The target is the small subunit of acetolactate synthase 2 from Echinimonadaceae. Its site is a mostly helical surface, rich in arginine, with nonpolar side chains among the charges.

Target sequence: MTTSAQSTASQAGQQHTISIEAQDRPATVERLLRVIRHRGYRLCRMAVESSQEDERIALSVTVASDKSVVLLQNQLSKLVDVSSVEITSAETNPLRISA

The starting binder is a nanobody: QVQLQESGGGLVQAGGSLRLSCAASGSISRIDFVDWDRQAPGKQRELVATIYSNGSTDYADSVKGRFTISRDNAKNTVYLQMNSLKPEDTAVYYCNALIETLSGRLGDYWGQGTQVTVSS

Backbone model:
Amino acid sequence: MTTSAQSTASQAGQQHTISIEAQDRPATVERLLRVIRHRGYRLCRMAVESSQEDERIALSVTVASDKSVVLLQNQLSKLVDVSSVEITSAETNPLRISA
Amino acid sequence: QVQLQESGGGLVQAGGSLRLSCAASGSISRIDFVDWDRQAPGKQRELVATIYSNGSTDYADSVKGRFTISRDNAKNTVYLQMNSLKPEDTAVYYCNALIETLSGRLGDYWGQGTQVTVSS
Repeated sequence: MTTSAQSTASQAGQQHTISIEAQDRPATVERLLRVIRHRGYRLCRMAVESSQEDERIALSVTVASDKSVVLLQNQLSKLVDVSSVEITSAETNPLRISA
Repeated sequence: QVQLQESGGGLVQAGGSLRLSCAASGSISRIDFVDWDRQAPGKQRELVATIYSNGSTDYADSVKGRFTISRDNAKNTVYLQMNSLKPEDTAVYYCNALIETLSGRLGDYWGQGTQVTVSS
């Protein structure tokens, strides 16, 4: 169903996976989820890994929306305690888990 | 208790300006971000502008270049300067904030809304 030049903007209902690195503060996950929901992205999958030694938290979230995932990346990067936000689509992620 | 109160709405002619205020009060430790949303009759609520704790901002395409969000940290107040107003800007405007209280609780707070009416 591709009839025009491709863009980096997300397709309708398309899923994207985002890797988020942040400081592990009591409300870090709540802030992230609040932005995802309020900006109109649907959370499909989430994995969270915390490290007590570093006071850090890593999240892998899969979202679906008609909106660009790059827009979400930019918005999440502006949140307090967030260190980095990277789009990790399945076709380009060499660390993808296969059973 | 944390409370948000909007003010500054009213009736204005097209091409005019209004400045909305969102004042936060109560036992506030940190405001993570403040959104301005609007809802016109029969329409879904629309995110208009955001100001984050680090001072960065985002705007809906429909208001870029006309609206400016800013804050006064000494007053715990966020402003929405609305210039070059159009009839399609007519809506109830709400401020919404993600706030950490002094007791460490994180909450999503909304004001009552303020009506903006732009006549042609």

The site comprises target A27, E30, R31, R34, V35, H38, R39, Q75 and K78 in helices, and R25, L79 and V80 in loops. Substitutions are always in the nanobody, which is numbered sequentially rather than by an antibody scheme. All structures and outcomes here are computed, not measured. Each mutant is made from, and compared with, the best design so far, called the incumbent.

## Mutant 1

Q: Binder F33 rests against target V35 and L79, and binder D58 pairs with target K78. What do F33S and D58S do?

A: Predicted binding is sharply reduced, with no reliable pose. Two small serines probably give up both nonpolar packing and a salt bridge.

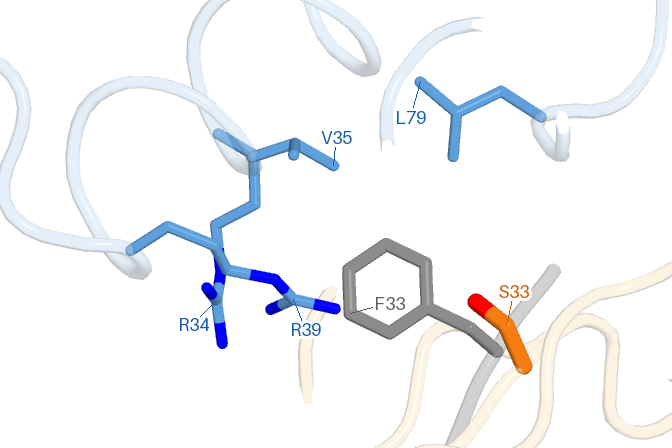
F33S laid onto the incumbent's pose near target V35 and L79, with the old side chain gray, the new orange and target residues blue. In every panel, a dashed line is a polar contact in that particular model; some don't hold up in repeat predictions, and the text doesn't count them.

## Mutant 2

Q: What follows from Y52E and L98H, where the tyrosine touches target K78 and L79, and the leucine R31 and R34?

A: The pair greatly reduces predicted binding and leaves the placement uncertain. Lysine and arginine have long hydrocarbon stems, which the original residues may cover better.

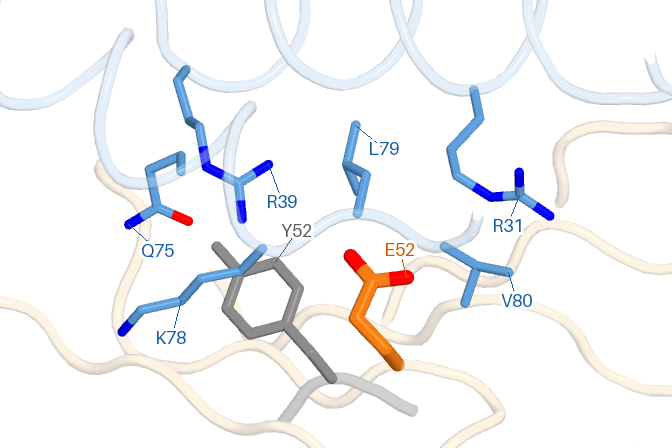
Y52E beside target K78 and L79.

## Mutant 3

Q: Binder F33 contacts target V35 and L79, while binder D108 forms salt bridges with target R34 and R37. How do F33P and D108N fare?

A: Predicted binding is improved, and both are carried forward. The proline touches target V35, and the asparagine hydrogen-bonds to R34. Binder D32 trades its salt bridge for backbone-mediated hydrogen bonds with target R31 and V80. Binder D35 gains a bridge to target R34, while binder E100 loses one to R31. Proline may favorably reshape CDR1, though neither substitution is tested alone.

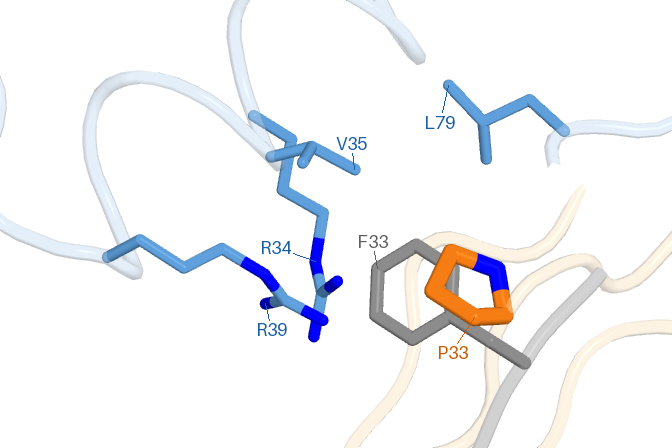
F33P near target V35 and L79.

## Mutant 4

Q: Binder D32 now hydrogen-bonds with target R31 and V80, and binder L106 lies against target A27 and E30. What about D32Q with L106D?

A: Predicted binding is much reduced, and no dependable pose emerges. Glutamine may be too long, and aspartate may repel target E30.

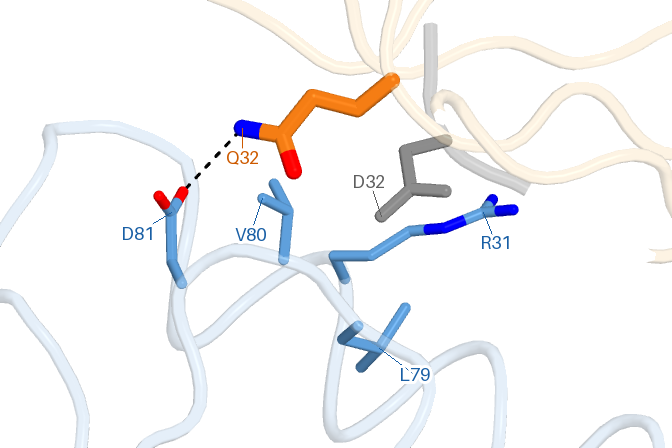
D32Q beside target R31 and V80.

## Mutant 5

Q: D32W replaces that same aspartate, and E100V a glutamate that only grazes target P26, A27 and R31. What happens?

A: They strongly reduce predicted binding, leaving the contacts unresolved. Tryptophan plausibly crowds the site, and two negative charges vanish near target R31.

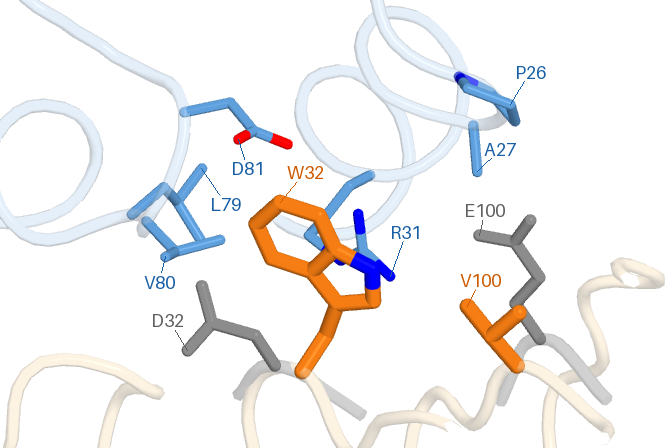
D32W and E100V overlaid on the incumbent's pose, near target A27, R31 and V80.

## Mutant 6

Q: Binder N54 hydrogen-bonds to the backbone of target K78, and binder L98 meets target E30, R31 and R34. What comes of N54R and L98R?

A: Predicted binding is heavily reduced, without a convincing pose. The added arginines probably face repulsion from this positive surface.

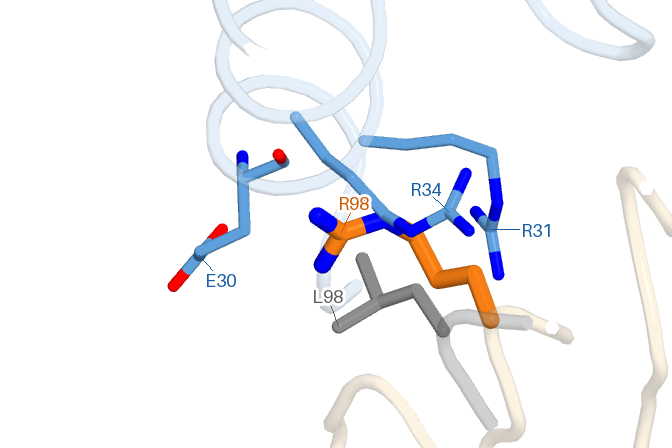
L98R laid onto the incumbent's pose, beside target E30, R31 and R34.

## Mutant 7

Q: How about D32T and N108R, where the aspartate hydrogen-bonds with target R31 and V80, and the asparagine with R34?

A: This mutant has greatly reduced predicted binding and cannot be placed reliably. Threonine may miss aspartate's bonding geometry, and arginine may repel target R34.

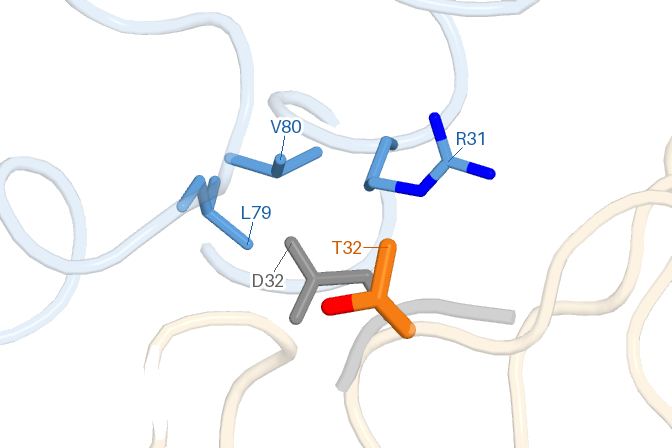
D32T superimposed on the incumbent's pose, near target R31 and V80.

## Mutant 8

Q: Binder D58 touches target Q75 and forms a salt bridge with K78. What does D58E, one carbon longer, do?

A: Predicted binding is reduced. Glutamate keeps both partners and adds a bridge to target R39, so the contacts do not explain the loss.

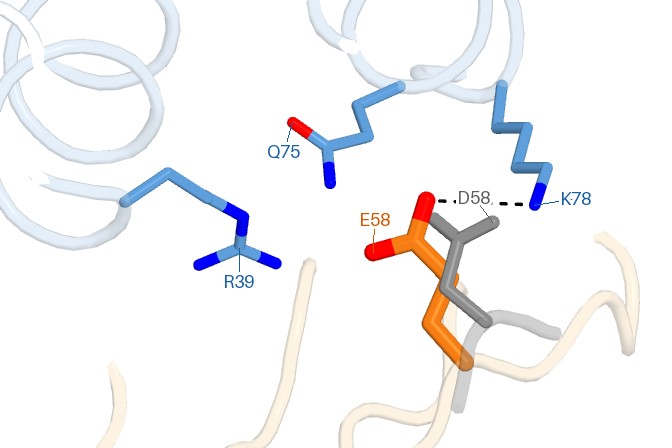
D58E among target R39, Q75 and K78.

## Mutant 9

Q: Binder D32 bonds with target R31 and V80, and binder P33 touches target V35. What if D32P and P33N shift the proline along?

A: Predicted binding is steeply reduced, with no trustworthy pose. Proline lacks a backbone NH and a polar side chain, which position 32 may need.

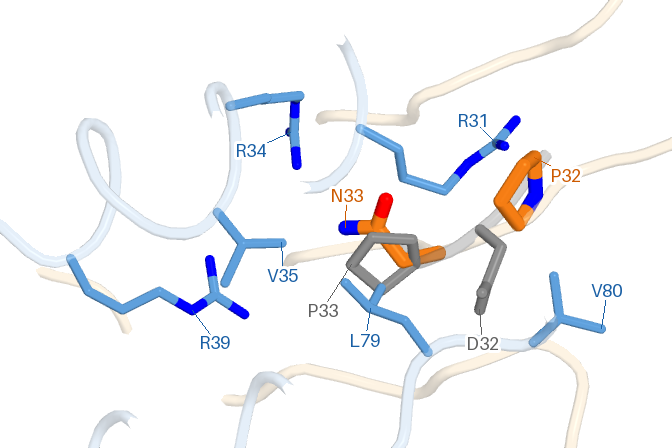
D32P and P33N overlaid on the incumbent's pose, near target R31, V35 and V80.

## Mutant 10

Q: P33L changes the contact with target V35, and D35G replaces an aspartate bonded to target R34, H38 and R39. What results?

A: Together they reduce predicted binding severely, and the arrangement is uncertain. Glycine cannot supply those side-chain bonds, a likely cost, though leucine may contribute.

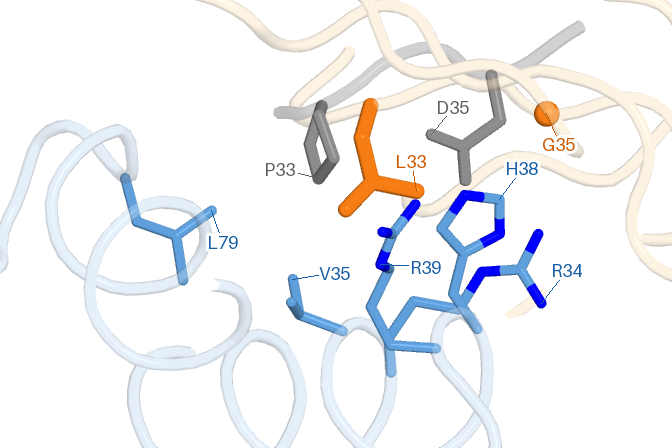
P33L and D35G facing target R34, V35, H38 and R39.

## Mutant 11

Q: Binder R30 pairs with target D81 but sits near R25 and R31, and binder P33 meets target V35. What do R30S and P33F bring?

A: Predicted binding is greatly reduced. Serine only brushes target R31, while phenylalanine contacts V35 and H38. Binder D32 and E100 regain bridges to target R31, but D32 loses its backbone-mediated bonds, and binder D35 its bridge to target R34. This reverses shifts seen in mutant 3, suggesting that proline supports that arrangement.

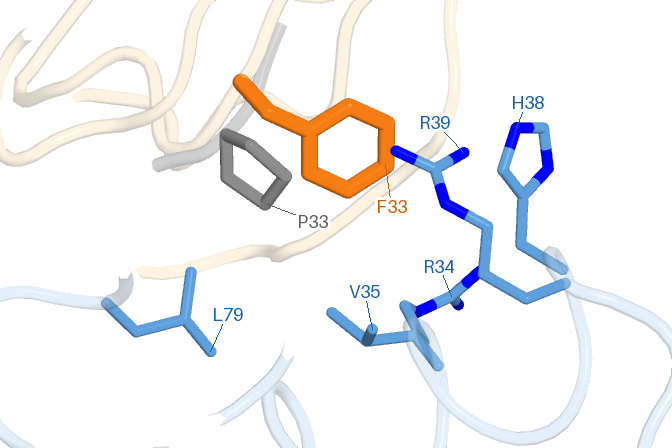
P33F beside target V35 and H38.

## Mutant 12

Q: Binder D35 engages target R34, H38 and R39, and binder Y52 covers target Q75, K78 and L79. How do D35N and Y52D perform?

A: Predicted binding is sharply reduced, and no clear pose forms. Net charge is preserved, so the charge's position, the lost ring or both probably matter.

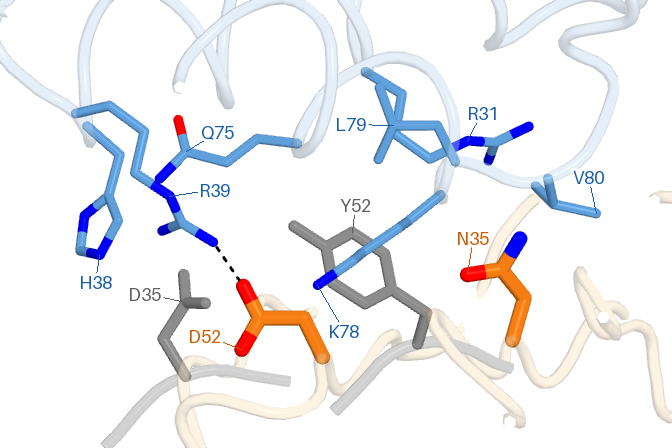
D35N and Y52D near target H38, R39, K78 and L79.

## Mutant 13

Q: Binder S53 scarcely reaches target V80, and binder N96 hydrogen-bonds to target R34. What follows from S53F and N96Y?

A: The pair improves predicted binding, giving a new incumbent. Phenylalanine settles against target V80, and tyrosine against H38. Binder E100 and L106 regain contacts with target R31, while binder D35 and N54 lose some of theirs. Added aromatic packing may outweigh those losses, but neither ring can be credited alone.

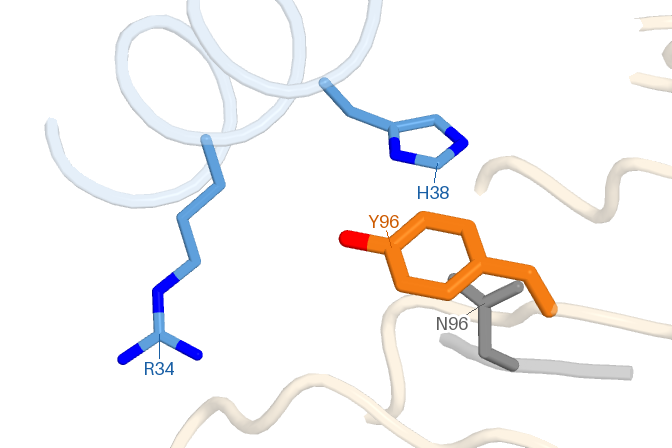
N96Y beside target R34 and H38.

## Mutant 14

Q: Y52K replaces the ring on target Q75, K78 and L79, and G107Q a glycine skimming target R34. What happens?

A: Predicted binding is strongly reduced, with the contacts undetermined. Lysine may be repelled by target K78, and glutamine may strain CDR3.

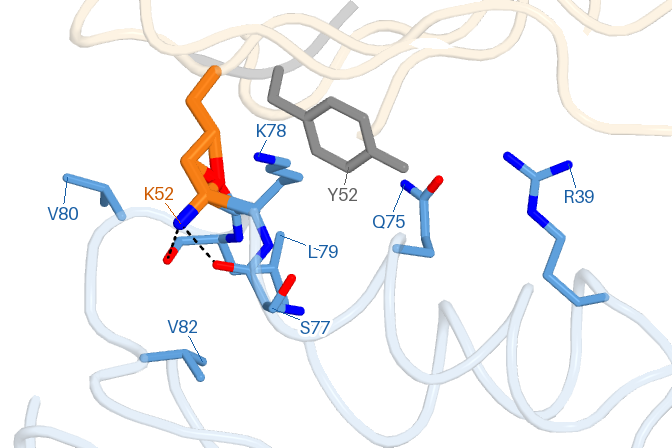
Y52K near target Q75, K78 and L79.

## Mutant 15

Q: Binder R30 touches target V80, forms a salt bridge with D81 and lies close to R31. What does R30I do?

A: Predicted binding is improved, and the substitution is kept. Isoleucine retains the contact with target V80. Relief from repulsion by target R31 is plausibly worth more than the lost bridge.

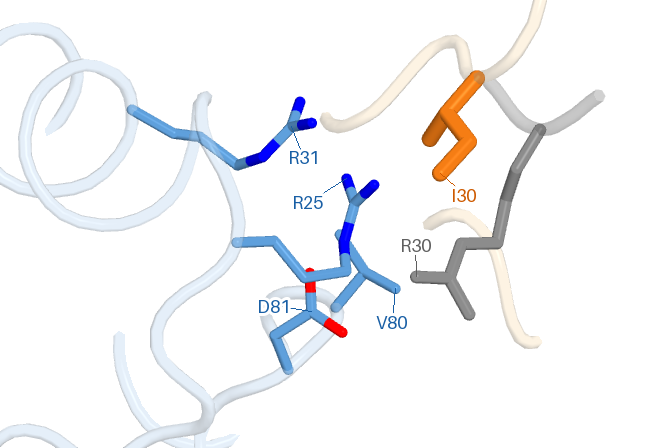
R30I among target R25, R31, V80 and D81.

## Mutant 16

Q: Binder Y52 still covers target Q75, K78 and L79, and binder N108 hydrogen-bonds to target R34. What about Y52Q with N108Y?

A: These greatly reduce predicted binding, and no credible pose remains. Glutamine probably covers less surface than the ring, while the new tyrosine may crowd target R34.

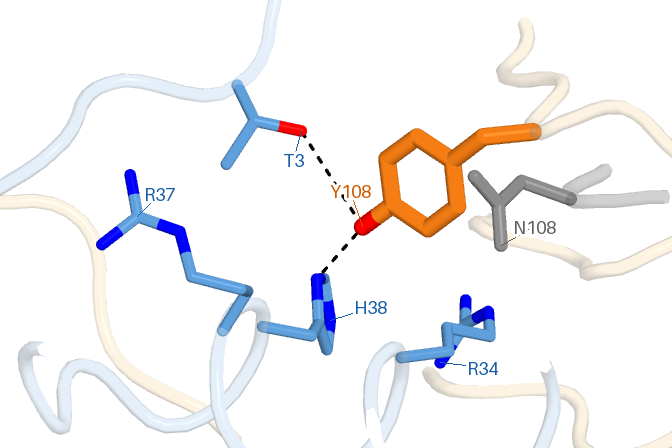
N108Y near target R34, R37 and H38.

## Mutant 17

Q: Binder I30 rests on target V80, and binder Y96 on target H38. How do I30R and Y96N fare?

A: Predicted binding is much reduced. Arginine still touches target V80 and asparagine bonds to R34, but binder L106 and N108 lose their hydrogen bonds to target R34. The restored positive charge and lost ring may both contribute.

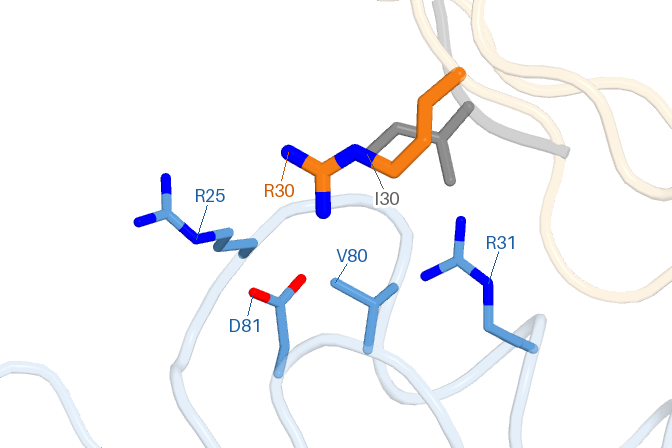
I30R beside target R31, V80 and D81.

## What the target wants

The best design is mutant 15, carrying R30I, F33P, S53F, N96Y and D108N. Its modelled interface is confident, and predicted binding is greatly improved over the start.

Final sequence: QVQLQESGGGLVQAGGSLRLSCAASGSISIIDPVDWDRQAPGKQRELVATIYFNGSTDYADSVKGRFTISRDNAKNTVYLQMNSLKPEDTAVYYCYALIETLSGRLGNYWGQGTQVTVSS

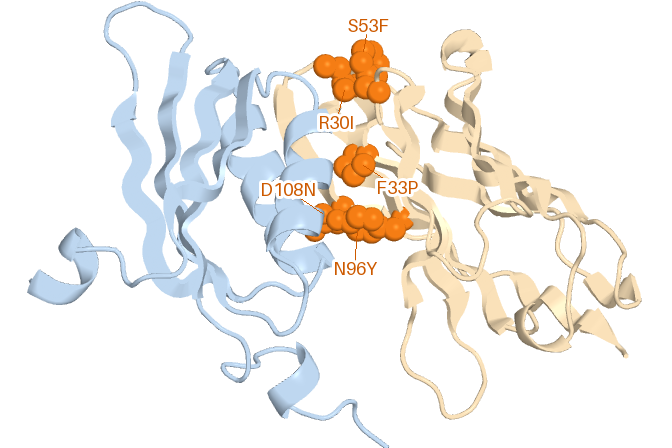
The final complex, with the target pale blue, the binder pale orange and side chains that differ from the start as orange spheres.

The predictions favor nonpolar cover for target V35, L79 and V80, supplied by binder I30, P33 and Y52, with binder L98 and L106 along target R31 and R34. The rings at binder 53 and 96 are supported only as a pair, as are P33 and N108, whose small amide bonds to target R34.

They also favor precisely placed acids on the binder: D32 for hydrogen bonds with target R31 and V80, D35 for target H38 and R39, D58 for target K78, and E100 for target R25 and R31. More salt bridges are not automatically better, since aspartate beats glutamate at 58 and isoleucine beats arginine at 30.

The predictions disfavor adding positive charge to the binding face or replacing binder D32, D35, Y52 or L98, although that evidence comes mostly from paired substitutions.